A surface that mixes small nonpolar side chains with long charged ones poses a double problem: a binder must cover the former closely without burying the latter unpaired. The site considered here, on a DNA-binding MarR family transcriptional regulator from Rudaeicoccus suwonensis, offered alanine-rich helices and proline-containing loops beside strands bearing arginine and glutamate. All structures and effects on binding described here were inferred by computation, and none was observed experimentally.

The target sequence was: MATMVTPESAAASRDEAAAHVTPRLLYTVKQLELAVRAAITQIVEPHDLTVTQYTALSVLARPRPQTVSDLARHSFVRAQSMSEVIGSLEERKLVRRRRYPQDRKRIYIELTAKGAKLLASLEDDMNGLEDAVFGGLTSSQRRRMSQWLGDARSKAEHLHT

The starting design, an 85-residue minibinder, was: SDDGDLQELVERILRLLRMFKTNEIDADELKERVEKIIERLSDEEAMKLFERVYHEAGDRPEYYFARFVLSEVGPDVWFEYALEN

A model of the two together, with the target as the first chain:
């Protein structure tokens, strides 16, 4: 089976091999996360926030009670690190700690009006980032991508280390 | 002395929320002025006032900050009401 390979056939074979070498989706997702994280840092840094602080504030904007452990899980950091983040935000009066009569064993973290205002002031910049990155997609394509990424995230979260 | 007095307090808080949204007052002033409105109210009276404010604010963007300030300055039982509604 030693076949005669013409220069044109060899060139086509190299082009086909190059066309079949694609990065893993895991690598592509990682590169996107790094780029988006850098962009978010630029948006929040003028307000003296880290990305982790911004993430904590954005989770607290939801109308659900949150403990430090809840926030750490959503931010992919250890609870000890999140405690430091919360302390820093509390010093700026962006969040507060609350203990309630029905659940006096737990300390909940709440977003203050000041913290909510800061988050709201970032909304246009965050929407602009979303549009800059994904605005070339149709509404249907964005819904499909959101589904695919959400499903993948759920499956990844069920993997143990 | 009745619903008219309550509605006047509701309208005062709604105005403060609009002023805060438009940066006419800051968060410390919003908190202080709402605290002053409720300082002589019982917890029951403050709950009734806050419930009315919460319902009138609804999803209107000029009152977006209502739930945050009410939770921040309200009696502890208000937090439970806000979580359920």
């Amino acid at each position: 089976m030693a076949t005669m390979v013409t220069p044109e056939s060899a060139a086509a074979s190299r082009d086909e091999a190059a066309a079949h070498v694609t990065p893993r989706l895991l690598y592509t997702v990682k590169q996107l996360e790094l780029a988006v994280r850098a962009a978010i840092t630029q948006i929040v840094e003028p307000h003296d926030l880290t990305v982790t602080q911004y993430t904590a504030l954005s989770v607290l904007a939801r109308p659900r009670p949150q403990t430090v452990s809840d926030l750490a899980r959503h931010s992919f950091v250890r609870a000890q690190s999140m405690s430091e983040v919360i302390g820093s935000l509390e010093e700026r009066k962006l969040v507060r700690r609350r203990r309630y009569p029905q659940d006096r064993k737990r300390i909940y973290i709440e977003l203050t009006a000041k913290g909510a205002k800061l988050l709201a002031s970032l909304e246009d910049d965050m929407n602009g980032l979303e549009d800059a990155v994904f605005g070339g997609l149709t509404s249907s394509q964005r819904r499909r991508m959101s589904q695919w990424l959400g499903d993948a995230r759920s499956k990844a979260e069920h993997l143990h280390t | 002395s009745d619903d008219g007095d309550l509605q006047e307090l509701v309208e005062r808080i709604l105005r403060l929320l609009r002023m805060f949204k438009t940066n006419e007052i800051d968060a410390d002033e919003l908190k202080e002025r709402v605290e002053k409105i409720i300082e002589r109210l019982s917890d029951e009276e403050a709950m009734k006032l806050f419930e009315r404010v919460y319902h009138e604010a609804g999803d209107r963007p000029e009152y977006y900050f209502a739930r945050f300030v009410l939770s921040e300055v309200g009696p502890d039982v208000w937090f439970e009401y806000a979580l359920e509604n």

The binder initially engaged mainly through its fourth and fifth helices. Its F65 and F68 lay against the target helix bearing A116, while its F79 rested on target R98, Y100 and E110. Every replacement below was made in the binder.

In the first round, L83Q ranked better than the start and was kept. The leucine, in helix 5, had packed on target P65, which the glutamine only grazed. The pose shifted, bringing binder P61 onto target A120 and E123 and binder Y64 onto target A61, while some contacts with target L111, A113 and K114 lapsed. The gain probably came from this reseating more than from the glutamine's own contacts.

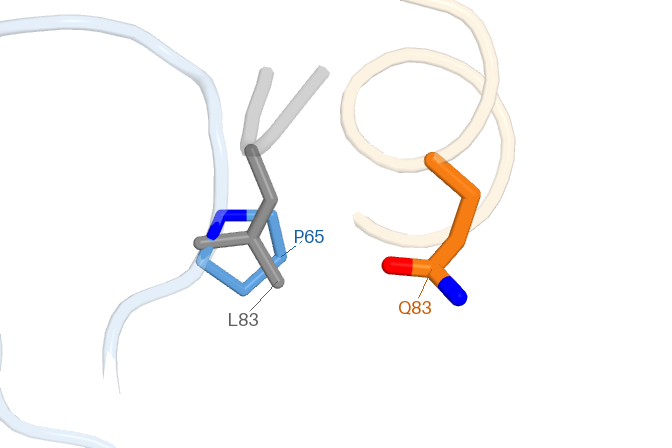
L83Q near target P65, with the old binder laid onto the new pose, the old side chain in gray, the new one in orange and target residues in blue. Only one of the repeated predictions is pictured each time, with dashes for its possible hydrogen bonds; the description keeps to bonds found in a majority of the models.

P75Y, also in helix 5, ranked worse than the best design so far. The proline had only brushed target R98 and Y100, whereas the tyrosine packed on both and on P101. Other contacts formed too, although binder Y81 left target P63. The added contact did not explain the decline; proline's backbone constraint may have mattered more.

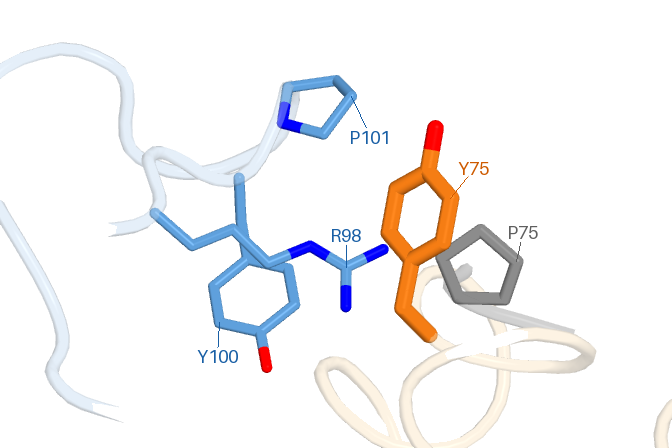
P75Y beside target R98, Y100 and P101.

The pair Y64F/A82W ranked far worse. In helix 4, phenylalanine retained the tyrosine's packing on target A61, A116, L119 and A120 but, lacking a hydroxyl, lost the hydrogen bond to target E123. In helix 5, tryptophan added target P63 to the alanine's contacts with R64 and P65. Binder P61 also left target A120 and E123. Either the missing bond or the added bulk could have been responsible.

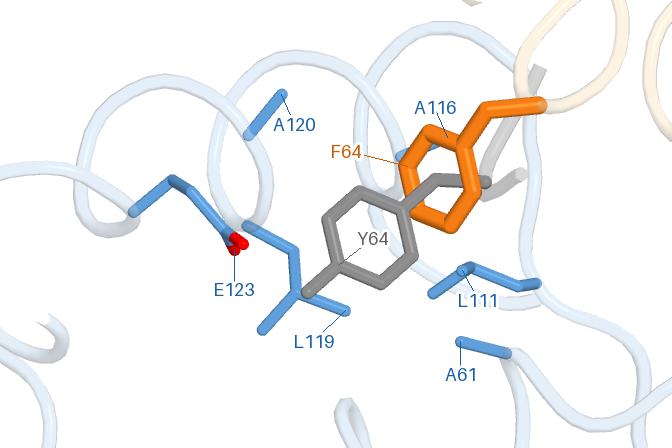
Y64F among target A61, A116, L119, A120 and E123.

With P75I, the design ranked far worse. No reliable pose emerged, so the isoleucine's contacts could not be assessed. Since tyrosine had also fared poorly in place of a proline that hardly touched the target, this position probably served to shape the binder near the start of helix 5.

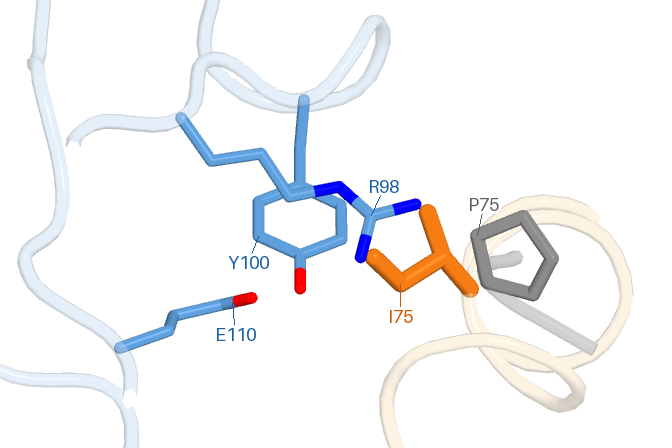
P75I, with the variant laid onto the earlier design's pose, near target R98, Y100 and E110.

R67V ranked better and was carried forward. The helix 4 arginine had packed on target A61 and hydrogen-bonded to the backbone of target L60 and R62. Valine gave up those bonds and packed on target A61, R62 and P63. A compact nonpolar group plausibly suited this helix-to-loop junction better than a flexible cation close to a target arginine.

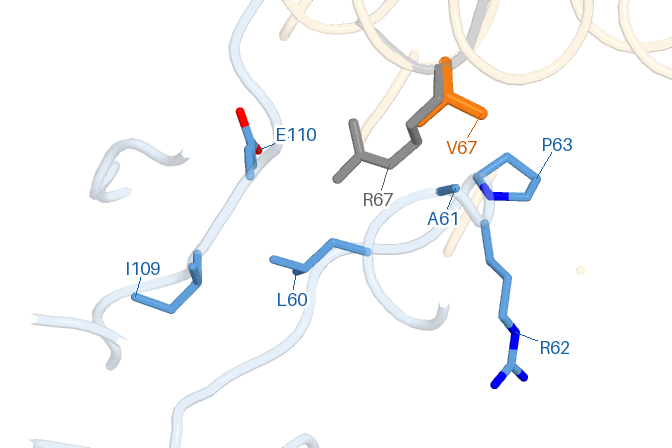
R67V beside target L60, A61, R62 and P63.

N85E left the ranking essentially unchanged and was not kept. The terminal asparagine had made a backbone hydrogen bond with target R64; glutamate barely reached that residue, and binder V67 lost contact with target P63. The new negative charge formed no salt bridge with the arginine.

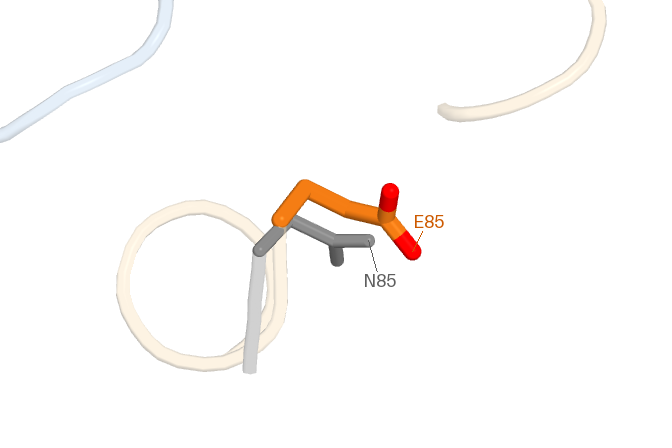
N85E, with no target residue close enough to be drawn.

R60Q likewise made no appreciable difference and was set aside. The loop arginine had packed against target E123 and formed a salt bridge with it. Glutamine made no lasting contact, although binder Y63 gained one with target R62. The ion pair appeared dispensable, as solvent-exposed ones often are.

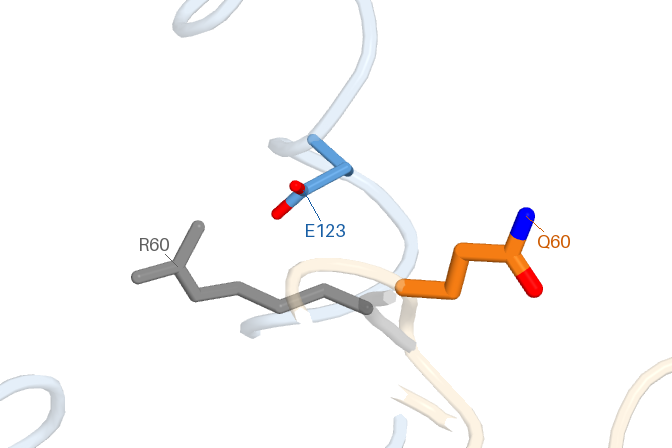
R60Q near target E123.

On its own, Y64W ranked far worse. Tryptophan still packed on target A61, L119 and A120, but lost both the packing and the hydrogen bond at target E123. The earlier phenylalanine had lacked that bond too, suggesting that this position needed a ring for the nonpolar patch and a hydroxyl placed to reach the carboxylate.

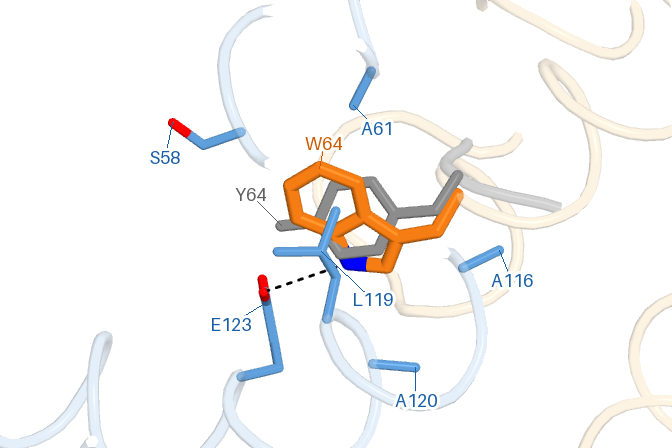
Y64W among target A61, A116, L119, A120 and E123.

The ranking was worse for R60Y. Tyrosine exchanged the salt bridge with target E123 for a glancing contact, and binder S71 lost its hydrogen bond to target R96. Because glutamine had shed the same salt bridge harmlessly, the rigid aromatic ring was the likelier problem in this loop.

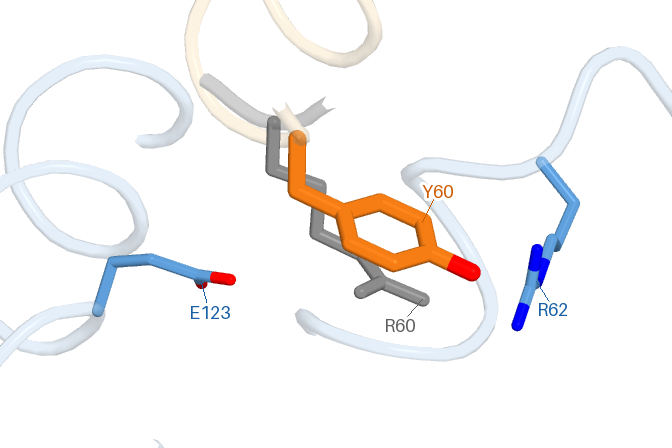
R60Y near target R62 and E123.

S71L, in helix 4, ranked far worse. Serine had hydrogen-bonded to target R96 and, through the backbone, to target R98. Leucine kept only the backbone bond and packed on target E110, while binder W78 left target Y100. Covering a carboxylate with hydrocarbon, without offering a polar partner, probably carried a desolvation cost.

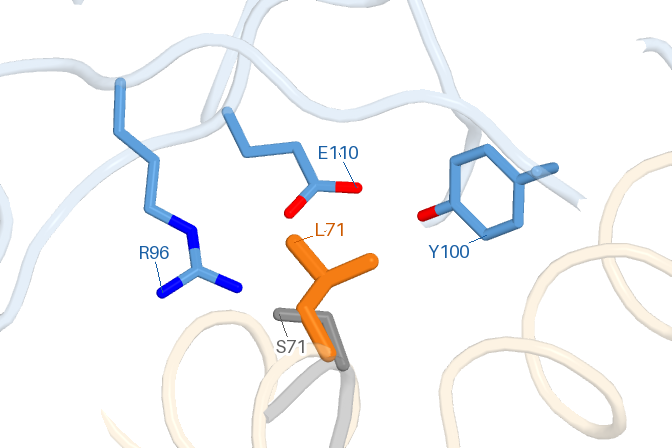
S71L beside target R96, Y100 and E110.

Y81H ranked about level with the best design so far and was not adopted. The helix 5 tyrosine had packed on target P63, which the smaller histidine scarcely touched, and the bond between binder S71 and target R96 disappeared. Neither contact seemed essential.

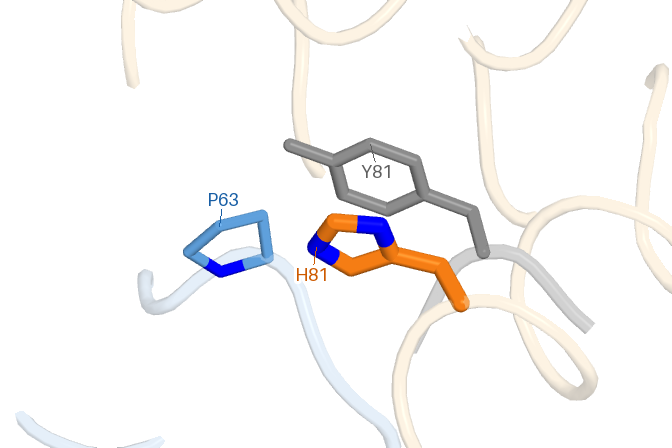
Y81H beside target P63.

S71Q ranked better and was retained. Glutamine gave up serine's bonds to target R96 and R98, and binder V67 slipped off target P63, but the new side chain both packed on target E110 and hydrogen-bonded to it. Leucine had reached the same glutamate, so the contrast suggested that a longer side chain helped here if it ended in a polar group.

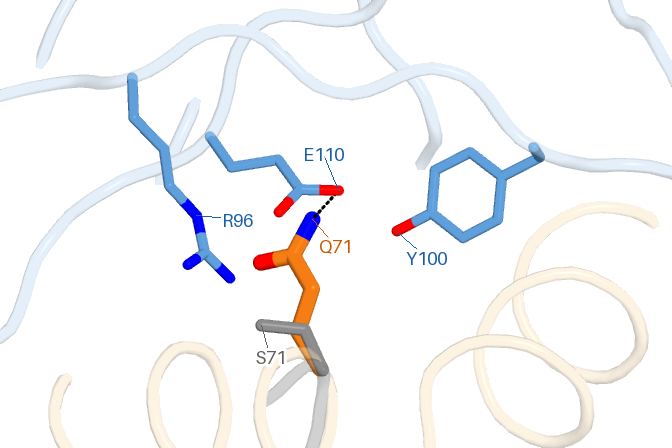
S71Q beside target R96, Y100 and E110.

K21H, in helix 1, ranked far worse. The lysine had made only marginal contact with target K117, and the histidine variant could not be placed on the target with confidence. The contacts offered no explanation for so large an effect.

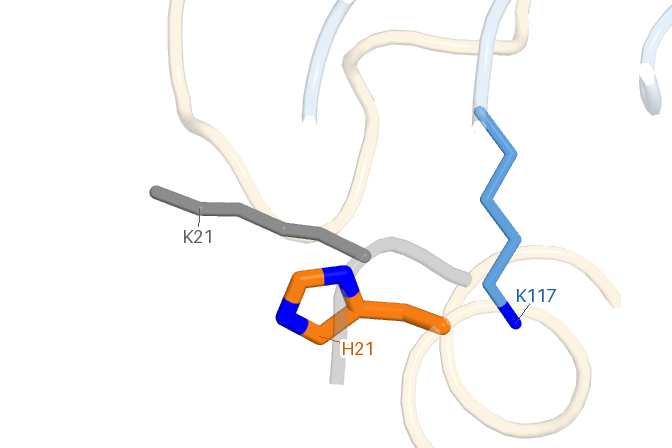
K21H near target K117.

Little changed in the ranking with N23D, which was not kept. The loop asparagine's hydrogen bond to target K117 became a salt bridge, and binder K21 added a backbone hydrogen bond to the same lysine. A neutral acceptor apparently served as well as a charged one.

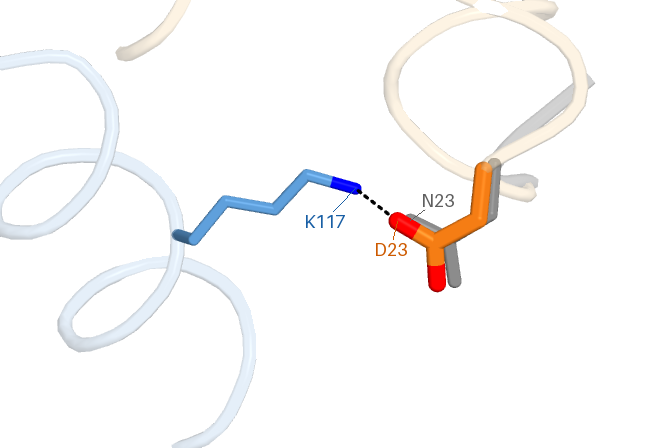
N23D beside target K117.

F79R ranked worse. The helix 5 phenylalanine had packed on target P65, Y100, Q102 and Y108; arginine kept only Y100 and Q102. Binder Q71 switched its hydrogen bond from target E110 to the backbone of target L111, binder E72 lost a salt bridge with target R98, and binder Y81 left target P63. A flexible charged chain seemed a poor substitute for a flat ring among proline and tyrosines.

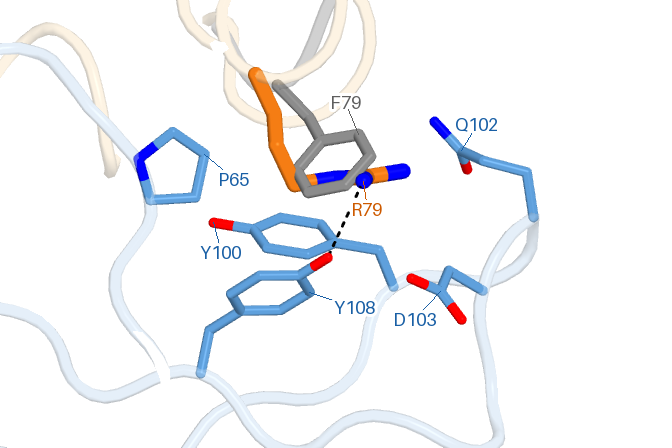
F79R among target P65, Y100, Q102, D103 and Y108.

Together, L70F/N85Q ranked better, and both were kept. Neither residue at position 70, in helix 4, touched the target consistently, and the terminal glutamine traded a backbone bond with target R64 for faint contact with P63 and R64. Elsewhere, binder Y64 stopped packing on target E123 but kept its bond there and gained hydrogen bonds to the backbone of target L119 and A120. Binder V67 moved from target A61 to P63, and binder Q71 lost its bond to target E110, which was therefore not indispensable. The benefit was probably indirect and could not be assigned to either replacement.

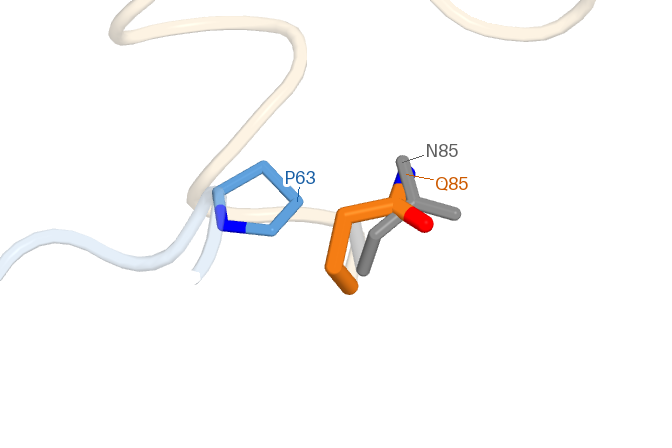
N85Q near target P63.

Y64W/W78L ranked far worse. Tryptophan at position 64 packed on target A61, L119, A120 and E123, but left A116 and made none of the tyrosine's hydrogen bonds. In helix 5, leucine kept only target P63 of the P63, R64 and Y100 that W78 had covered, and binder A82 left target P65. Y64W had already been costly alone, so the share due to W78L remained uncertain.

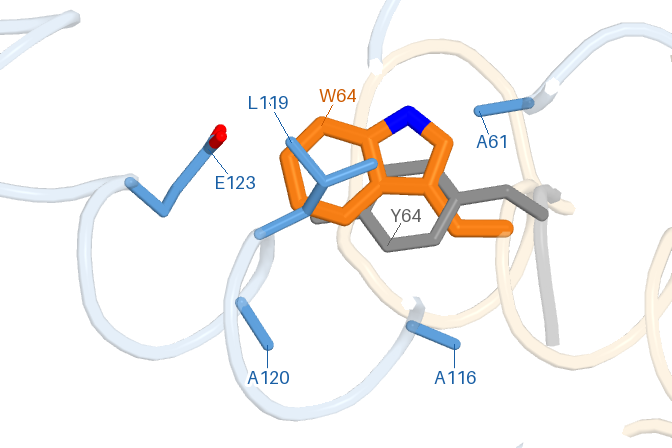
Y64W beside target A61, A116, L119, A120 and E123.

The best design overall carried R67V/L70F/S71Q/L83Q/N85Q. It ranked far better than the start, and its interface was predicted with confidence.

Its sequence was: SDDGDLQELVERILRLLRMFKTNEIDADELKERVEKIIERLSDEEAMKLFERVYHEAGDRPEYYFAVFVFQEVGPDVWFEYAQEQ

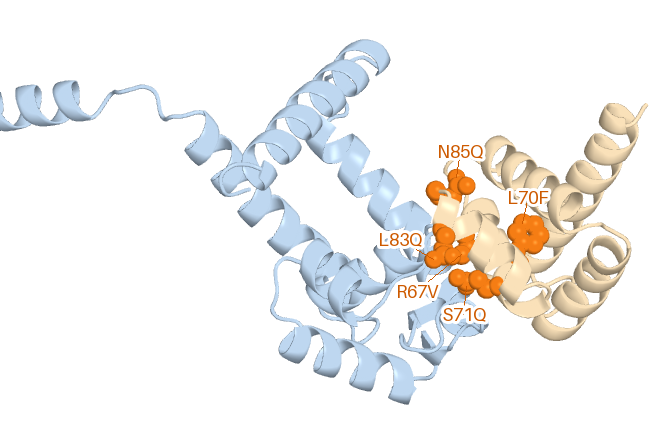
The whole final complex, with the target in pale blue, the binder in pale orange and side chains differing from the start as orange spheres.

The predictions favored an interface carried by helices 4 and 5. Against the target's helices, they favored tyrosine at binder position 64, covering target A61, A116, L119 and A120 and bonding to E123, with binder P61, F65 and F68 packing nearby, although these neighbors were never varied. Binder position 67 suited a compact nonpolar side chain against target R62 and P63, and position 71 a long, neutral, polar one beside target E110. The target's loops were covered by binder W78 and F79, with the better evidence for an aromatic ring at 79, against target P65, Y100 and Y108. The predictions argued against replacing binder Y64 or P75, and against histidine at 21, tyrosine at 60, leucine at 71 and arginine at 79. Peripheral salt bridges brought no evident gain in predicted binding, and extra contact alone did not ensure a better design.